Designing a minibinder against a streptococcal GH25 lysozyme

A phenylalanine on a loop of the target, a GH25 family lysozyme from Streptococcus, meets side chains from two helices of the starting minibinder. The site also takes in strands, other loops and a helical stretch. All structures and outcomes here are computed, so experiments might show different effects on binding.

Target sequence (possibly one domain): AKVFYNPASPYSPSYYWLDVEDKTMSNMNEGVENFRAKLASLGAKNIGIYVGVYFMEEHSIDTGKFTSVWIPSYGSDSGFLESSPKTDLDYDIHQYTSKGKIAGFDHDLDINVISPLKNKEETFRKLFLKP

Starting binder: SRKELEKQLEKKKEKFRDAAEKFMDGGEDDDEDYEEIKDAANEIFLLYLEIFKQENVSSKNFKQRIGMFQDAIDFFEERREEVKKEKNQ

This is the structural model for those sequences.
Amino acid sequence: AKVFYNPASPYSPSYYWLDVEDKTMSNMNEGVENFRAKLASLGAKNIGIYVGVYFMEEHSIDTGKFTSVWIPSYGSDSGFLESSPKTDLDYDIHQYTSKGKIAGFDHDLDINVISPLKNKEETFRKLFLKP
Amino acid sequence: SRKELEKQLEKKKEKFRDAAEKFMDGGEDDDEDYEEIKDAANEIFLLYLEIFKQENVSSKNFKQRIGMFQDAIDFFEERREEVKKEKNQ
């Protein structure tokens, strides 16, 4: 798992996101939890996890101790939102394409939407504004 | 320098965050509050463009930063439209 500070939060420096996309050890769930616990012991209050549904299920990743769950699920990766992740997981953010376009940038961008199962204002405040 | 640009970016993010909170808390002049958000966002996009010229554009962190910033702008545009509908009803 890799950690990046929350640069996607132009608004709060306090979120740490664990990027869990590749198998890096034989017991991924234990490794991810150990990393989360280490961040918590260093004072991090808001620790989110970035993980795909299939990877989470394949390695039995327990997301319950994380403050927030961020799921990449692109469908055909068309640049547009196609469908929500097929999961019962309680998630806040869906990264729905890696082929987003914004004027002035020559390269594809990762674009997200707040989960349609969540109150948009509450979730936005939780993740991007002061608590 | 890149370090100076990142420092400026953090200051502009603070300005954006304050304007966003003002708009989200509601008030009598949502159009003026929204325009303040737009102004701050434009300053941030200009800084991202300058950093982009200096960055390896394959950086996942950088792509996510710009993408999520655009996501925040889209959220505020939706919120503004919701407020307009409420006023017209």

That phenylalanine is target F105. The binder has three helices, and substitutions always refer to the binder. Each design is made from the incumbent, the best so far, and compared with it.

1. Q: What do M24R in helix 1 and N61F in helix 3 do together? A: Predicted binding is reduced, and both are dropped. Binder M24 lies against target E121 and R125, while binder N61 only grazes target F4. The variant cannot be placed reliably. Arginine might be repelled by target R125, or phenylalanine might be too bulky, but their effects cannot be separated.

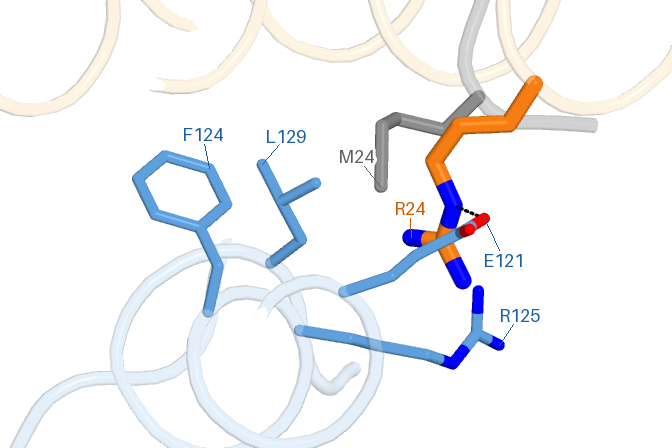
M24R near target E121, F124, R125 and L129, with the old side chain gray, the new one orange and target residues blue. These views use one predicted model apiece and draw its polar contacts as dashes; the description keeps to bonds found in a majority of the models.

2. Q: How does F16S in helix 1 fare with D71Q in helix 3? A: Predicted binding is about unchanged, so the incumbent stays. Serine reaches target Y11, where phenylalanine had no lasting contact. Glutamine gives up aspartate's hydrogen bonds to target N112 but rests against target N112, V113 and F128. Contacts around target F105 also shift, and gains and losses may cancel.

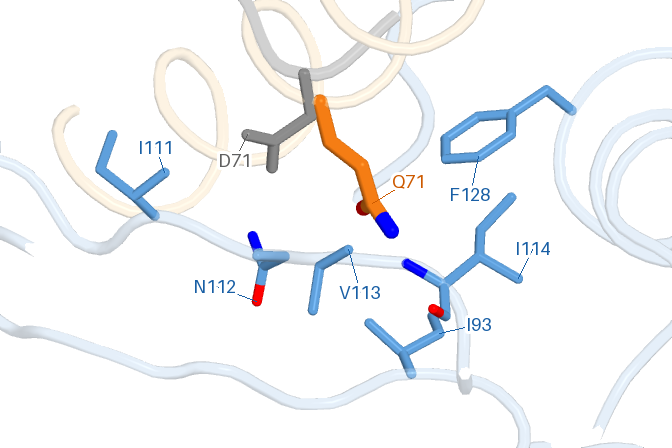
D71Q with target I111, N112, V113, I114 and F128.

3. Q: What happens with F45E in helix 2? A: The design ranks lower and is set aside. Binder F45 only brushes target F105, yet with glutamate the complex has no dependable arrangement. A negative charge may be poorly tolerated beside this hydrophobic loop residue.

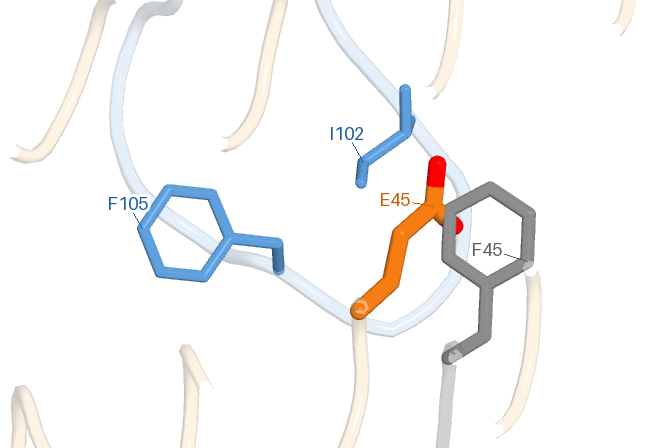
F45E beside target I102 and F105.

4. Q: And D25E in helix 1? A: It ranks level with the incumbent and is not kept. Aspartate forms a salt bridge with target R125, whereas the longer glutamate finds no regular partner. That bridge apparently contributes little.

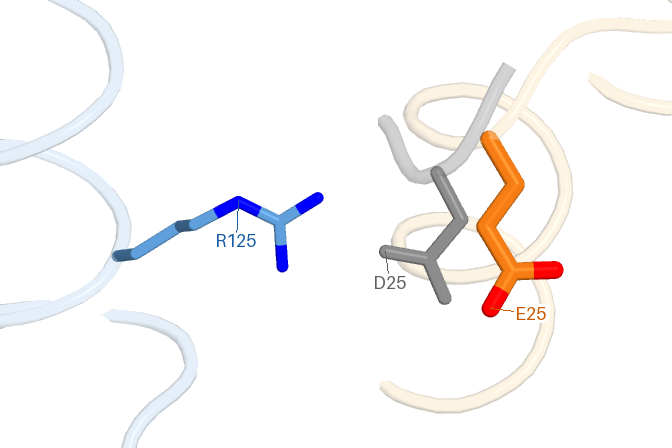
D25E and target R125.

5. Q: What comes of F45L in helix 2 with F76Y in helix 3? A: Predicted binding holds steady, and neither is adopted. Leucine sits more fully against target F105 than phenylalanine did, and tyrosine keeps the contact with target F124. Elsewhere, the binder gains contacts with target P7 and P10, but binder F52 leaves target F105 and the bridge to target R125 goes. The pair looks like an even trade.

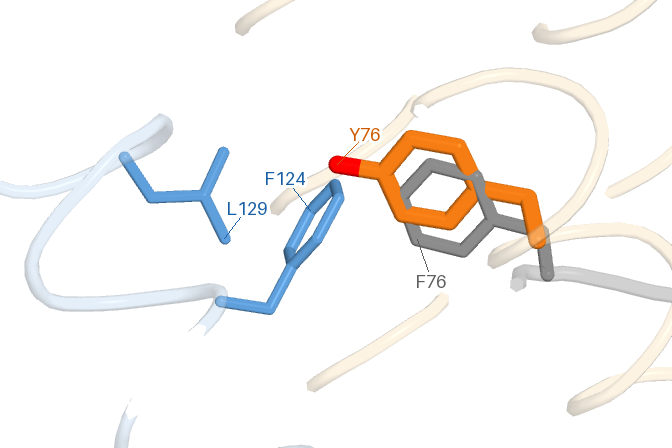
F76Y near target F124 and L129.

6. Q: What about V57I, in the loop before helix 3? A: The ranking hardly moves, and valine stays. Valine touches target H107, while the larger isoleucine makes no consistent contact, suggesting that this touch is dispensable.

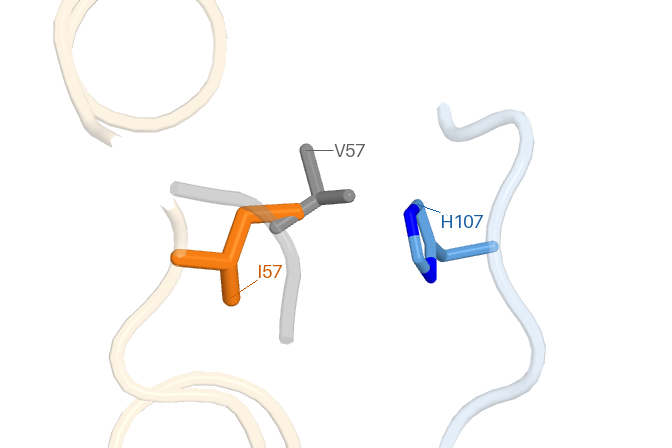
V57I beside target H107.

7. Q: How does Q64R in helix 3 compare? A: Predicted binding is essentially unchanged, so it is not carried forward. Arginine keeps glutamine's contacts with target W70 and D110, adding salt bridges to target D19 and E21 and a hydrogen bond to target Y50. These contacts do not explain the flat result, although binder K60 already serves the same acids.

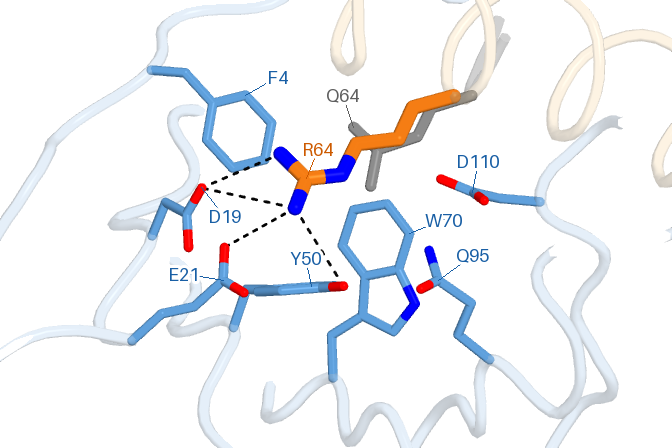
Q64R among target D19, E21, Y50, W70 and D110.

8. Q: What follows from G67N in helix 3? A: This design is expected to be a weaker binder and is discarded. Glycine makes only glancing contact with target D110 and I111, and the asparagine variant has no reliable placement. The helix probably passes too close to the target here to fit that side chain.

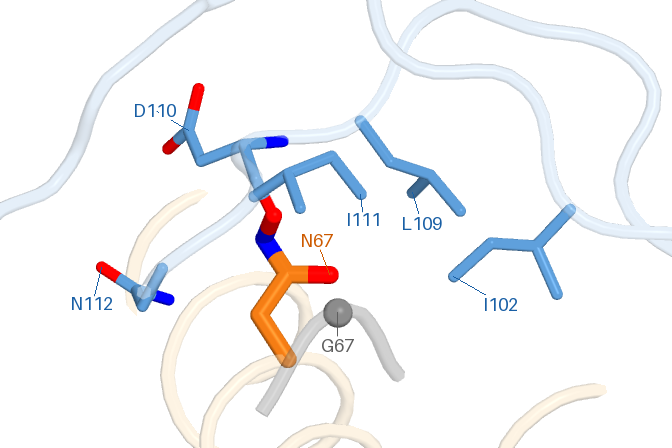
G67N near target L109, D110, I111 and N112.

9. Q: What do R17I in helix 1 and F75D in helix 3 bring? A: The design is predicted to bind more weakly, and the incumbent stands. Binder R17 skims target P10 and Y11, while binder F75 lies on target K120 and F124. The variant's position is uncertain. Replacing an aromatic contact with a charge is a plausible cause, though R17I may contribute.

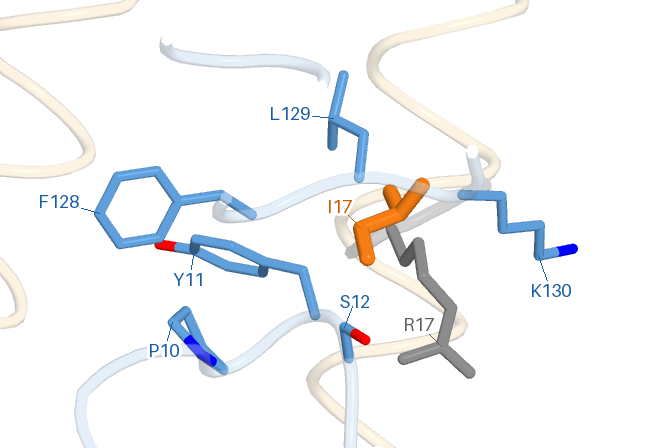
R17I, laid onto the earlier design's pose, near target P10, Y11, F128 and L129.

10. Q: What about K60N with A72M, both in helix 3? A: Predicted binding stays about the same, and neither is kept. Asparagine loses lysine's salt bridges to target D19 and E21. Methionine retains alanine's contact with target F124 and extends to target F128. Added hydrophobic contact may offset the lost charge pairing, or both may matter little.

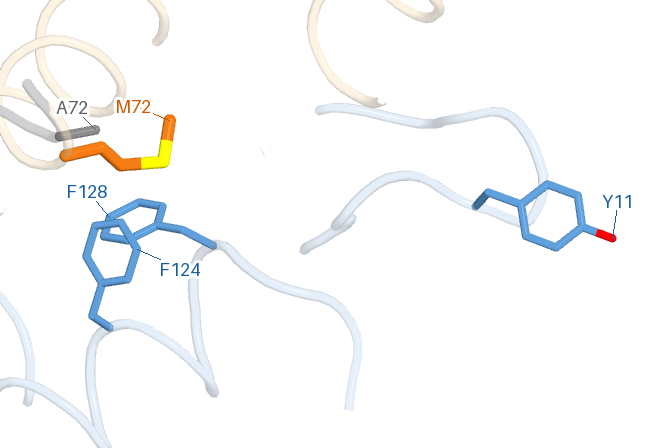
A72M with target Y11, F124 and F128.

11. Q: How does D18E in helix 1 fare? A: It ranks alongside the incumbent, which remains. Neither acid holds a contact with the target, so lengthening the side chain plausibly changes little.

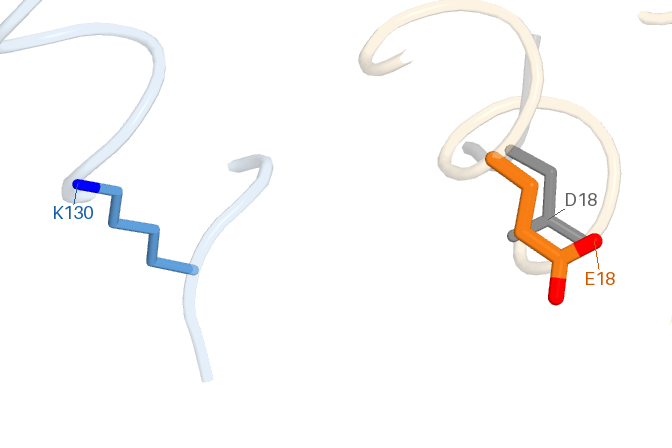
D18E and target K130.

12. Q: What happens when N61F joins F75I in helix 3? A: Predicted binding is reduced, and both are dropped. Binder N61 lightly touches target F4, and binder F75 covers target K120 and F124, but the variant yields no trustworthy complex. Each position has now changed in two lower-ranking designs, never alone, so either could be responsible.

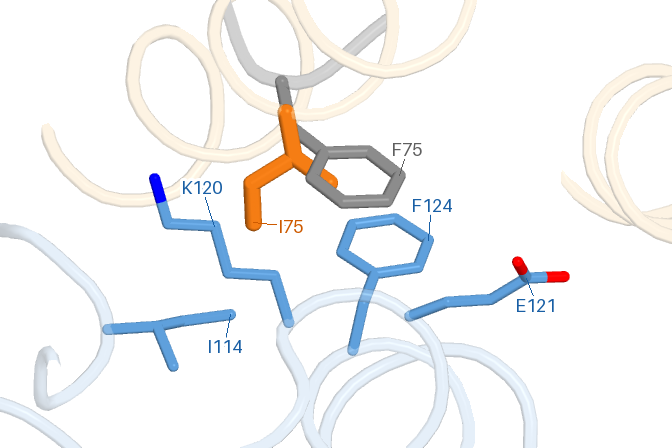
F75I near target I114, K120, E121 and F124.

13. Q: What does K63R in helix 3 do? A: Predicted binding is improved, and this design becomes the incumbent. Lysine rests on target L109, while arginine spans both L109 and target H107. Its broad, flat guanidinium group may cover this loop better at the same charge. Binder M68 also gains contact with target I93.

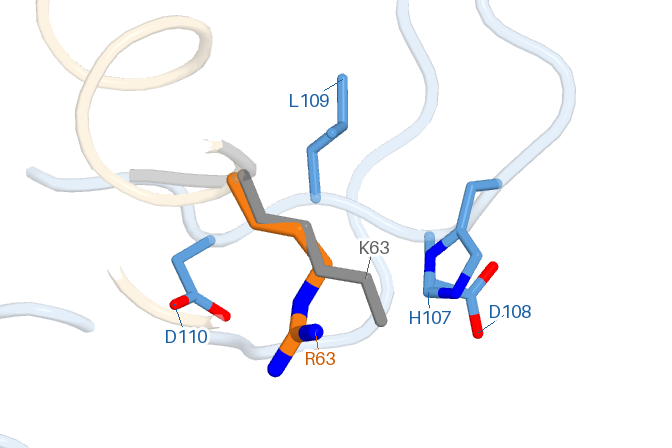
K63R alongside target H107, D108, L109 and D110.

14. Q: And F45H in helix 2? A: The design is predicted to bind more tightly, so H45 is carried forward. Histidine keeps the contact phenylalanine now makes with target F105 and adds a hydrogen bond to the backbone of target A103. A ring that can donate a hydrogen bond seems to suit this loop, offering something leucine and glutamate do not. The gain comes despite lost contacts for binder K60 and M68, and binder E28 nearing the like-charged target E121.

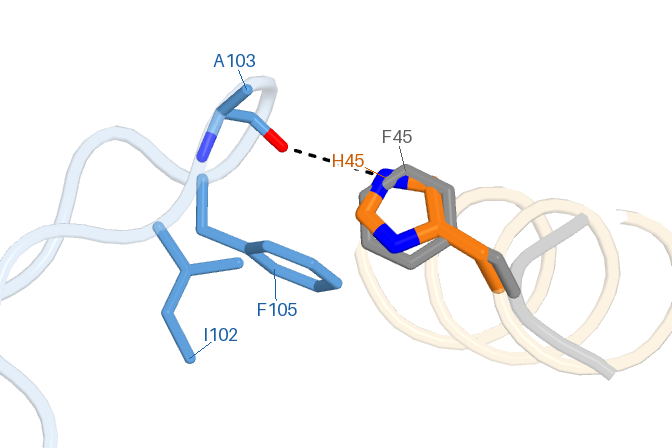
F45H with target I102, A103 and F105.

15. Q: What comes of K13M in helix 1 with K60R in helix 3? A: The pair ranks higher, and both enter the incumbent. Methionine trades lysine's hydrogen bond to the backbone of target S9 for contact along target A8, S9 and P10, while binder R17 takes up a bond to that backbone. At position 60, lysine pairs only with target E21 in the preceding design; arginine bridges target D19 and E21 and hydrogen-bonds to target Y50. Its forked tip plausibly suits this acidic cluster, but neither substitution can be credited alone.

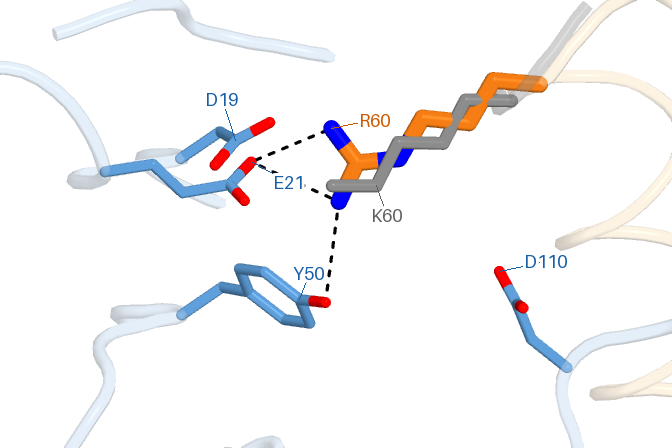
K60R among target D19, E21, Y50 and D110.

16. Q: How does E10L in helix 1 compare? A: Predicted binding is about unchanged, and glutamate stays. Leucine loses glutamate's contact with target P7, while binder R17 bonds to the backbone of target Y11 and binder F52 regains target H107. The P7 contact seems expendable.

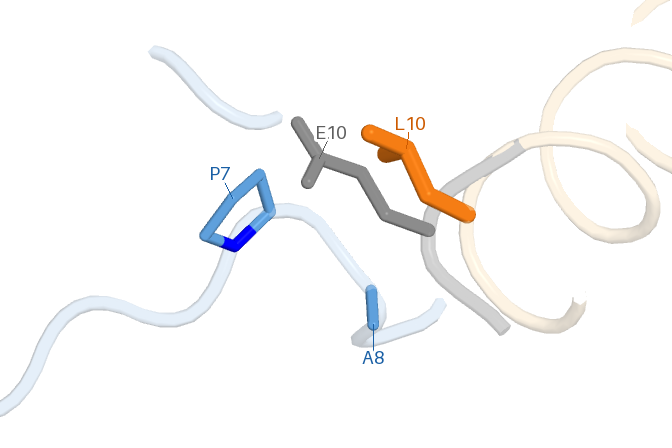
E10L near target P7 and A8.

17. Q: What about E10R in helix 1 with F52I in helix 2? A: A weaker binder is expected, so neither is retained. Arginine also loses target P7. Isoleucine keeps phenylalanine's contact with target F105 but not with target D106, and helix 1 loses contacts with target A8 and S9. Since losing P7 was tolerated with leucine, the missing ring is a reasonable suspect, though the new positive charge could also matter.

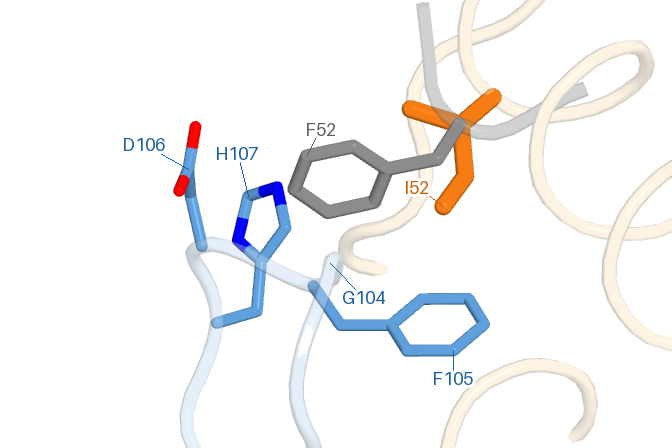
F52I beside target G104, F105, D106 and H107.

18. Q: What do D71L and R79K in helix 3 do together? A: Predicted binding is greatly improved, and both are kept. Leucine surrenders aspartate's hydrogen bonds to target N112 and nestles against target N112, V113, I114 and F128, while binder G67 now forms a backbone hydrogen bond with that asparagine. Lysine loses arginine's salt bridge to target E121, only grazing it. Filling a largely hydrophobic patch, more fully than the polar glutamine did, is the likelier explanation, although D71L is never tested alone.

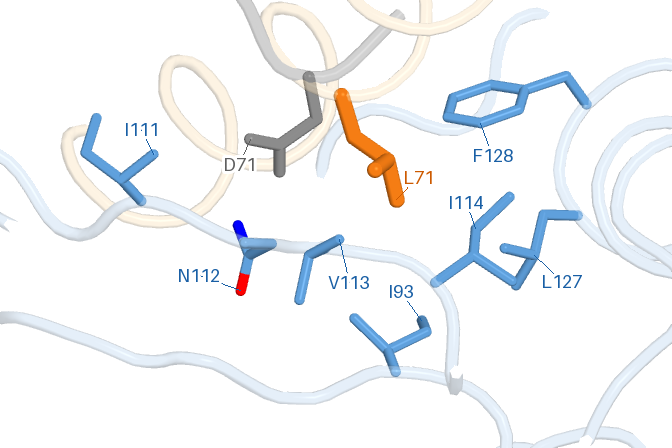
D71L among target I93, N112, V113, I114, L127 and F128.

This last design is the best overall. It carries K13M, F45H, K60R, K63R, D71L and R79K, ranks far above the start, and has a confidently predicted interface.

Final binder: SRKELEKQLEKKMEKFRDAAEKFMDGGEDDDEDYEEIKDAANEIHLLYLEIFKQENVSSRNFRQRIGMFQLAIDFFEEKREEVKKEKNQ

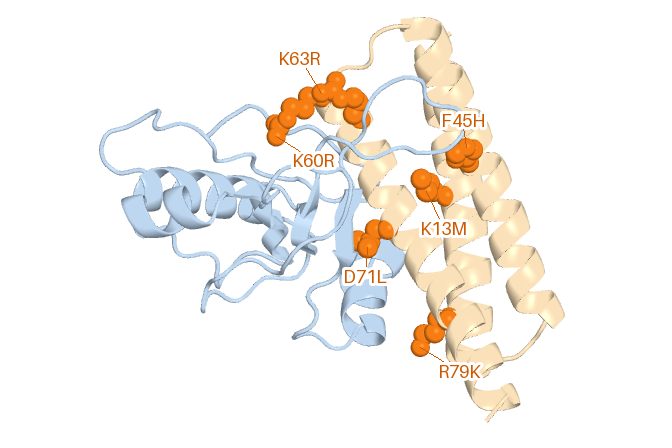
The final complex, with the target pale blue, the binder pale orange and side chains that differ from the start as orange spheres.

What does this target want? The predictions favor hydrophobic coverage of two areas. Binder Y48, L49, F52 and I66 surround target F105, with H45 adding a backbone hydrogen bond and R63 covering nearby target H107 and L109. Binder M68, L71, A72, F75 and F76 cover the surface running from target W70 and I93 through V113 and I114 to F124 and F128. For target D19, E21 and Y50, the favored design supplies arginine at binder position 60, though arginine at 64 brings no predicted gain.

The predictions also favor keeping glycine at binder position 67 and avoiding glutamate at 45. More tentatively, because the evidence comes from paired substitutions, they favor leucine over aspartate or glutamine at 71, keeping binder M24, F52 and F75, and avoiding phenylalanine at 61.